The target was an antitoxin SocA-like Panacea domain-containing protein from Flavobacteriales.

Target sequence: MYNCFDIAKELLKFAKEDAVHMGTMKLLKLTYISHGYYLGFKGKPLFSNEVQAWKYGPVIPELYHVTKRFGSRSVDLEIVNLYSENNLNETDKKFLKIIWNNYKKYNGLQLSSKTHEKNTPWDLVYNKVHYKTIDNSVIEEYYKKIISDRKQHAA

Starting minibinder sequence: SEEEEEEALARLPPKLRRQARAVRKLEDIIFAMQELEDRGMSDDDMAETAALEEELERVFRQAFGVRDLTKENMDRARRRHRQALERVEAAQ

The two are predicted to dock like this:
Amino acid sequence: MYNCFDIAKELLKFAKEDAVHMGTMKLLKLTYISHGYYLGFKGKPLFSNEVQAWKYGPVIPELYHVTKRFGSRSVDLEIVNLYSENNLNETDKKFLKIIWNNYKKYNGLQLSSKTHEKNTPWDLVYNKVHYKTIDNSVIEEYYKKIISDRKQHAA
Amino acid sequence: SEEEEEEALARLPPKLRRQARAVRKLEDIIFAMQELEDRGMSDDDMAETAALEEELERVFRQAFGVRDLTKENMDRARRRHRQALERVEAAQ
Repeated sequence: MYNCFDIAKELLKFAKEDAVHMGTMKLLKLTYISHGYYLGFKGKPLFSNEVQAWKYGPVIPELYHVTKRFGSRSVDLEIVNLYSENNLNETDKKFLKIIWNNYKKYNGLQLSSKTHEKNTPWDLVYNKVHYKTIDNSVIEEYYKKIISDRKQHAA
Repeated sequence: SEEEEEEALARLPPKLRRQARAVRKLEDIIFAMQELEDRGMSDDDMAETAALEEELERVFRQAFGVRDLTKENMDRARRRHRQALERVEAAQ
């Protein structure tokens, strides 16, 4: 199991390779989305860090607090690397690259909007319970449903 | 650096540069409001949040041409963006 900085580091490397601007909001949301699809496809968490429901969508507080100094500017890979503990294996890099390729076209504002729509894991928690944590089981159920719906349409 | 960020923006065509600056400004305003929420809300924080929400609406209206920042208007702006991307992909 990785920490969220291991994932964010790889996403920043992909952004550098593709010359794509990676501000803090985009990085936060892509790290969350990757975790969601990993839960949906693999049935286990990609990272161990907590996910919380905030006003503008799901947030990984540990990643937020380290990266918030950059705001909308490009997040510094070297700062994120200081907190990374493990490299992704080749299988998980390929998984993450697929997610990156499908989502790299969206800016942080679009990703924020997508991740706090009605019936998302965020929506089930935000102002609906007396805690902020979005449990992995809630995230997994949502992403399993998305994956299942895509398979039915592709068939 | 700030200088490198400005140079990157300056390389964009004028319309794309204005849109990129607007998106970045909106993100910064949202981060400022999230920071206030994270540390709790005092009376001074409430006034600051109201000012930030007013600025968010103004920047959004300027960039996307809608009058008010509402869930409906955000959804409409997002839908237009997706449709534009789909048309570009279809026209390849």

All structures and effects on binding described here were computed, and none has been tested by experiment.

The first candidate put serine in place of the binder's Phe31 and leucine in place of its Met74. Phe31, on helix 2, nestled among the target's Thr24, Met25, Leu28, Tyr64 and Gly71, while Met74, on helix 4, had no steady target contact. The modelled interaction became far weaker, with no reliable placement of the binder, so the starting design remained the baseline. Losing the ring was the likelier cause, since serine is too small and polar to fill its space.

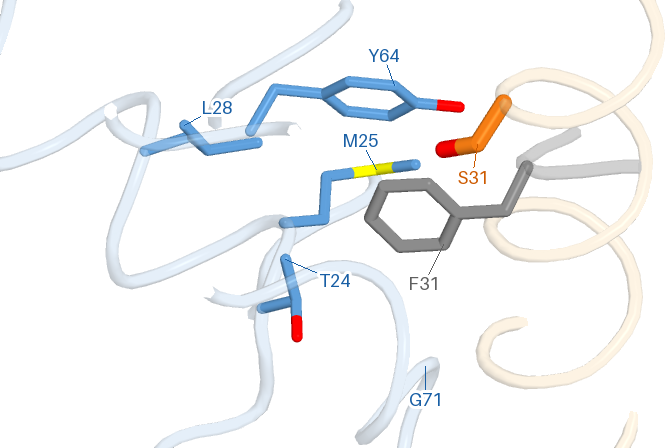
Serine in place of binder Phe31, overlaid on the baseline pose near target Met25 and Tyr64, with the old side chain gray, the new one orange and target residues blue. Only one of the repeated predictions is pictured each time, with dashes for its possible hydrogen bonds; the text goes by what most predictions agree on, which may be fewer bonds.

Next came isoleucine in place of Arg24, a helix 2 residue that lay against the target's His21 and Ser72 and hydrogen-bonded to both. The modelled interaction was much weaker, and the binder's position became uncertain. Isoleucine has neither arginine's reach nor its side-chain donors, which probably cost the bond to His21.

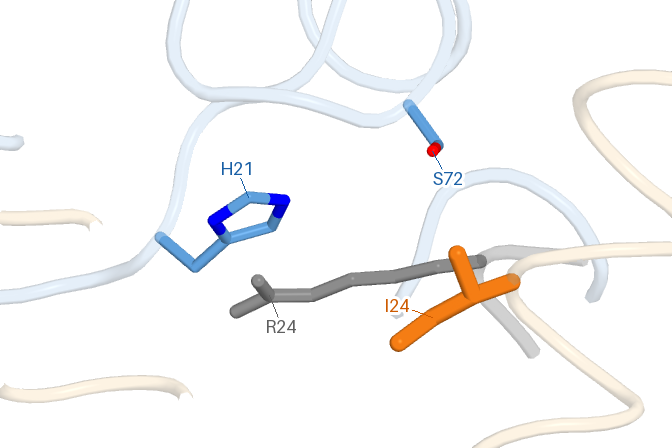
Isoleucine in place of binder Arg24, beside target His21 and Ser72.

Serine in place of Asp28 was paired with phenylalanine in place of the non-contacting Met74. From helix 2, Asp28 hydrogen-bonded to the side chain and backbone of the target's Ser72. This pair greatly weakened the modelled interaction and gave no dependable pose. Serine may have been too short to replace the carboxylate, though the phenylalanine could also have contributed.

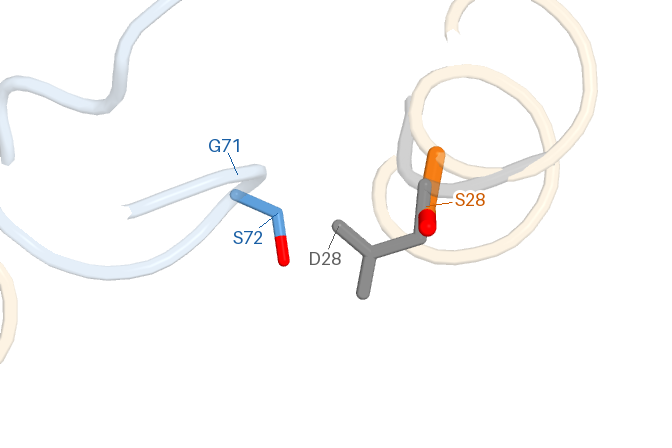
Serine in place of binder Asp28, overlaid on the baseline pose near target Gly71 and Ser72.

Another candidate carried asparagine in place of Asp28 and isoleucine in place of Glu37, which sat farther along helix 2 and only grazed the target's Lys55 and Tyr126. The modelled interaction again grew far weaker, leaving the complex poorly defined. Asparagine nearly matches aspartate in size, so the target's Ser72 loop may need the charge or acceptor oxygens of a carboxylate, although the mutations were not separated.

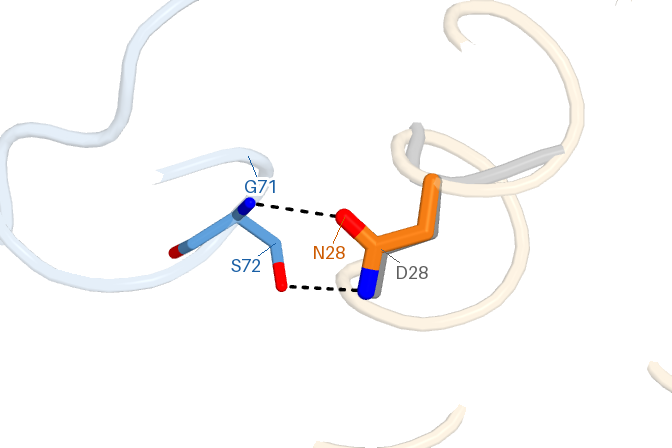
Asparagine in place of binder Asp28, beside target Gly71 and Ser72.

The same binder positions then received histidine in place of Asp28 and tryptophan in place of Glu37. A far weaker modelled interaction followed, with no trustworthy pose. Either ring might have crowded the interface, but the feature shared with the previous two candidates was the loss of Asp28.

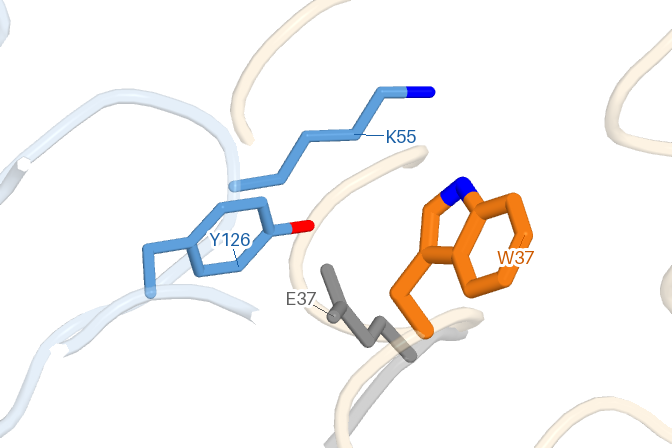
Tryptophan in place of binder Glu37, overlaid on the baseline pose near target Lys55 and Tyr126.

On helix 3, aspartate in place of Glu53 shortened a side chain that formed a salt bridge with the target's Lys55. The modelled interaction was essentially unchanged, and the mutation was not kept. Asp53 preserved the bridge and hydrogen-bonded to target Tyr56, while binder Glu37 gained a bond to the backbone of Lys55. Apparently either acid could serve here.

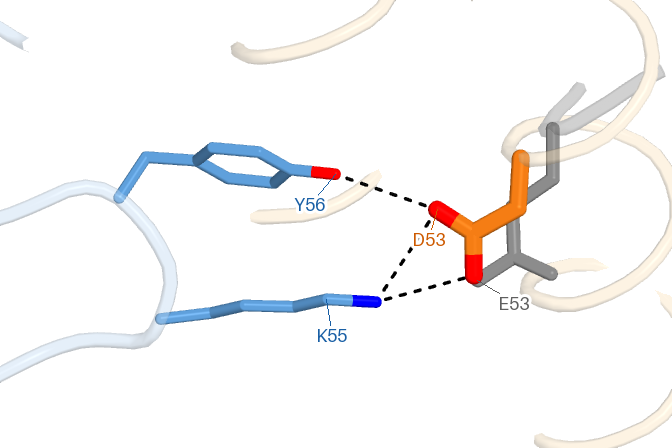
Aspartate in place of binder Glu53, beside target Lys55 and Tyr56.

Isoleucine in place of Gln34 altered a helix 2 residue resting on the target's Trp54 and Tyr56. The modelled interaction held about level, and the baseline stood. Ile34 touched the same rings, but binder Phe31 lost contact with target Leu28, perhaps offsetting any benefit of a more hydrophobic side chain.

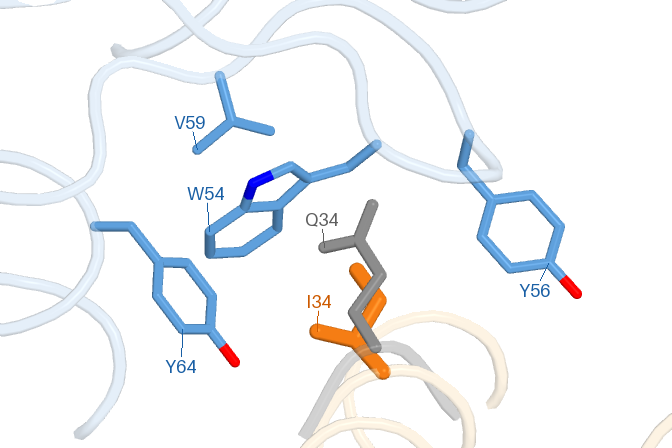
Isoleucine in place of binder Gln34, among target Trp54, Tyr56, Val59 and Tyr64.

Leucine in place of Glu5 came together with tyrosine in place of Asp38. Glu5, on helix 1, touched the target's His21 and hydrogen-bonded to its Ser74; Asp38, on helix 2, leaned on target Trp54. The modelled interaction weakened sharply, and the binder could not be placed with confidence. Leucine's side chain cannot hydrogen-bond to serine, a plausible cause, although this candidate alone could not clear the tyrosine.

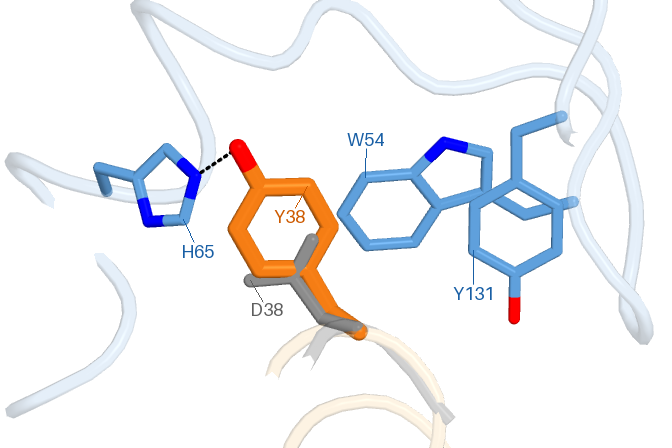
Tyrosine in place of binder Asp38, near target Trp54, His65 and Tyr131.

On helix 4, leucine was tried in place of Arg78, which only brushed the target's Ser113. The modelled interaction became far stronger, and this candidate became the baseline. Leu78 settled against target Leu109 and Gln110, and binder Lys71 gained hydrogen bonds to Ser113, although binder Asp75 now lay near the like-charged target Glu117. A compact hydrophobic side chain probably suited this surface better than a long, charged one, letting helix 4 engage the target helix.

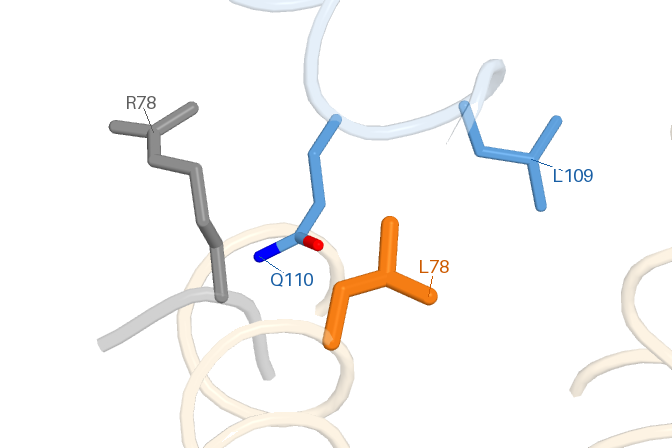
Leucine in place of binder Arg78, with the old binder overlaid on the new pose beside target Leu109 and Gln110.

With Leu78 carried forward, helix 2 received asparagine in place of Leu26 and tyrosine in place of Asp38. Leu26 lay against target Leu109, while Asp38 now only skimmed target Trp54 and His65. Little changed in the modelled interaction, and neither mutation was retained. Asn26 still met Leu109, and Tyr38 rested on His65. Unless their effects cancelled, both were tolerated, which pointed to losing Glu5 as the trouble in the earlier Tyr38 candidate.

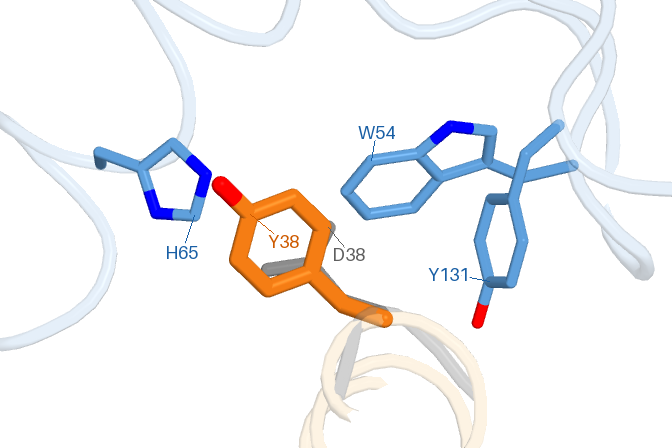
Tyrosine in place of binder Asp38, with target Trp54, His65 and Tyr131.

Isoleucine in place of Val23 enlarged a helix 2 side chain touching the target's Asn107 and Leu109. The modelled interaction stayed much the same, so valine remained. Ile23 had the same partners, suggesting that the extra carbon found little more surface to bury.

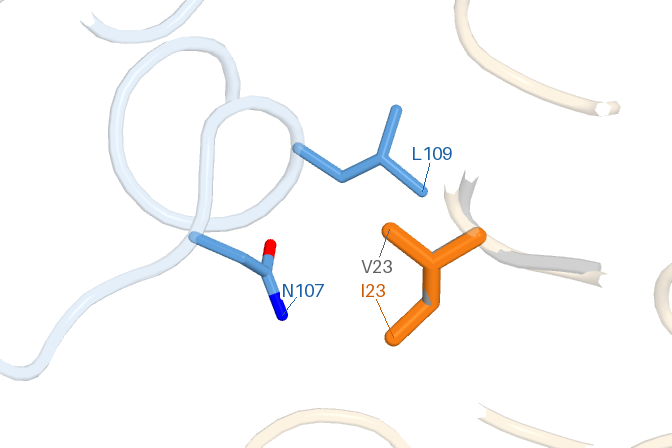
Isoleucine in place of binder Val23, beside target Asn107 and Leu109.

Tyrosine in place of the lightly engaged Asp38 appeared again, now with leucine in place of Lys71. That helix 4 lysine hydrogen-bonded to the backbone and side chain of target Ser113 and lay against target Glu117. The result was a far weaker modelled interaction. Tyr38 contacted target Trp54 and His65, binder Glu37 met target Lys55, and binder Asp75 was no longer close to Glu117, but Leu71 had no steady partner. Since tyrosine had seemed tolerable before, losing the lysine's polar contacts was the likelier explanation.

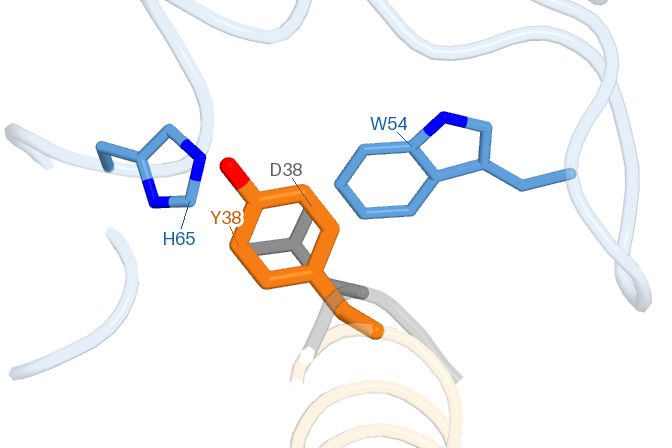
Tyrosine in place of binder Asp38, beside target Trp54 and His65.

Histidine in place of Lys71 then changed that partner of target Ser113 and Glu117 on its own. The modelled interaction got weaker, and the baseline kept its lysine. His71 scarcely reached Ser113, probably because it was too short to reproduce the hydrogen bonds. The salt bridge from binder Glu53 to target Lys55 also disappeared, for reasons the contacts did not explain.

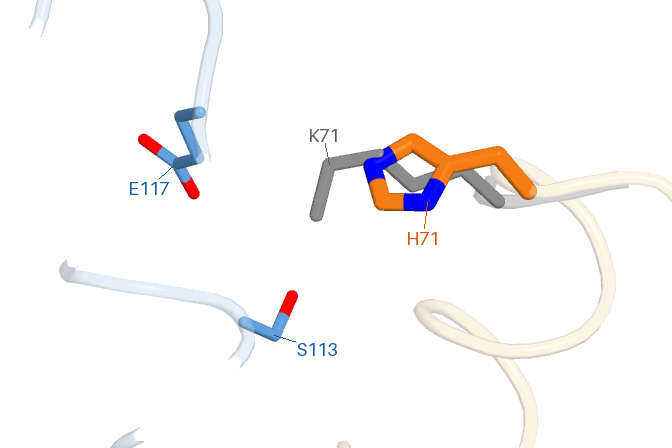
Histidine in place of binder Lys71, near target Ser113 and Glu117.

Back on helix 2, a candidate combined tyrosine in place of Phe31 with glutamine in place of Glu35. Phe31 sat among target Thr24, Met25, Tyr64 and Gly71, while Glu35 hydrogen-bonded to Tyr64 and formed a salt bridge with target Lys68. Together they weakened the modelled interaction and were set aside. Tyr31 gained hydrogen bonds to the backbone of Thr24 and Met25, but Gln35 made only a backbone hydrogen bond with Tyr64. The lost charge pair, the cost of burying a hydroxyl, or both could have been responsible.

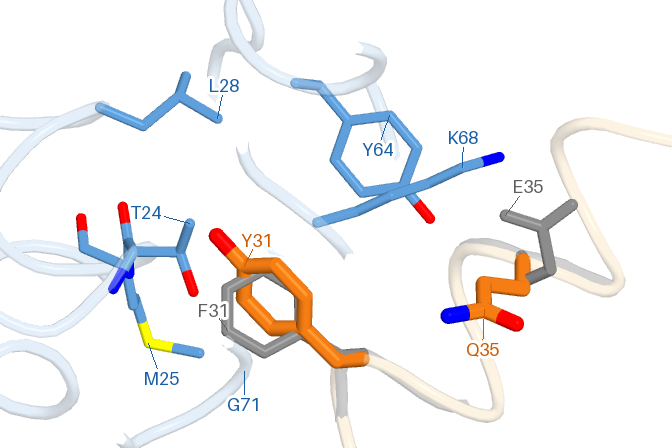
Tyrosine in place of binder Phe31 and glutamine in place of Glu35, near target Thr24, Met25, Tyr64 and Lys68.

Aspartate in place of Glu5 was combined with methionine in place of Gln34. In the baseline, Glu5 hydrogen-bonded to target His21 and Ser74, and Gln34 rested on target Tyr56. The modelled interaction grew stronger, and both mutations were kept. Asp5 retained those bonds and also engaged the backbone of Ser74, while Met34 lay against target Trp54 and Tyr64. Binder Glu2 gained contact with target Arg73, and binder Glu37 with target Trp54 and Lys55. The shorter acid may have fitted the loop better, and flexible methionine may have suited the aromatic rings, but neither was tested alone.

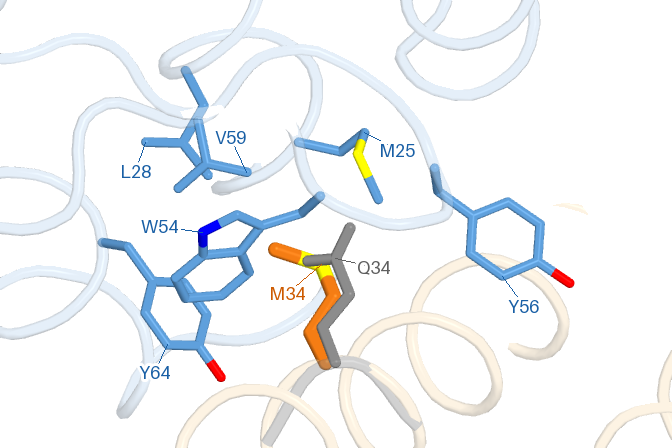
Methionine in place of binder Gln34, among target residues including Trp54, Tyr56 and Tyr64.

That candidate was the best of the series, carrying Asp5, Met34 and Leu78, with a confidently predicted interface and a far stronger modelled interaction than the start.

Final binder sequence: SEEEDEEALARLPPKLRRQARAVRKLEDIIFAMMELEDRGMSDDDMAETAALEEELERVFRQAFGVRDLTKENMDRALRRHRQALERVEAAQ

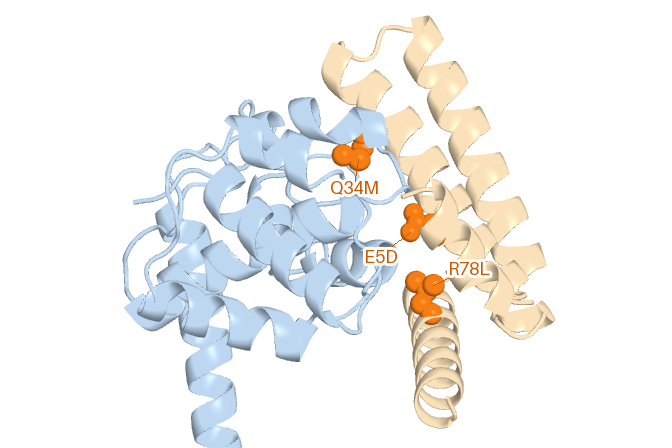
The whole final complex, with the target pale blue, the binder pale orange and side chains that differ from the start as orange spheres.

For this target, the predictions favored an interface built on binder helix 2, with hydrophobic contacts flanked by polar ones. Phe31 suited the site formed by target Thr24, Met25 and Tyr64, while Ile30, Met33 and Met34 covered the target's aromatic rings. Around them, the predictions favored Arg24, Asp28 and an acid at binder position 5 for the target's His21, Ser72 and Ser74, and acids at positions 35 and 53 opposite target Lys68 and Lys55. On helix 4, they favored leucine at 78 against target Leu109 and Gln110, the clearest single gain, and a long, positive lysine at 71 reaching target Ser113 and Glu117.

Binder positions 23, 26, 38 and 53 appeared to accept the substitutions tried, without predicted benefit. The models argued against shrinking Phe31 or replacing the charged hydrogen-bonding groups at 5, 24, 28, 35 and 71 with neutral ones, though among these only positions 24 and 71 were changed in isolation.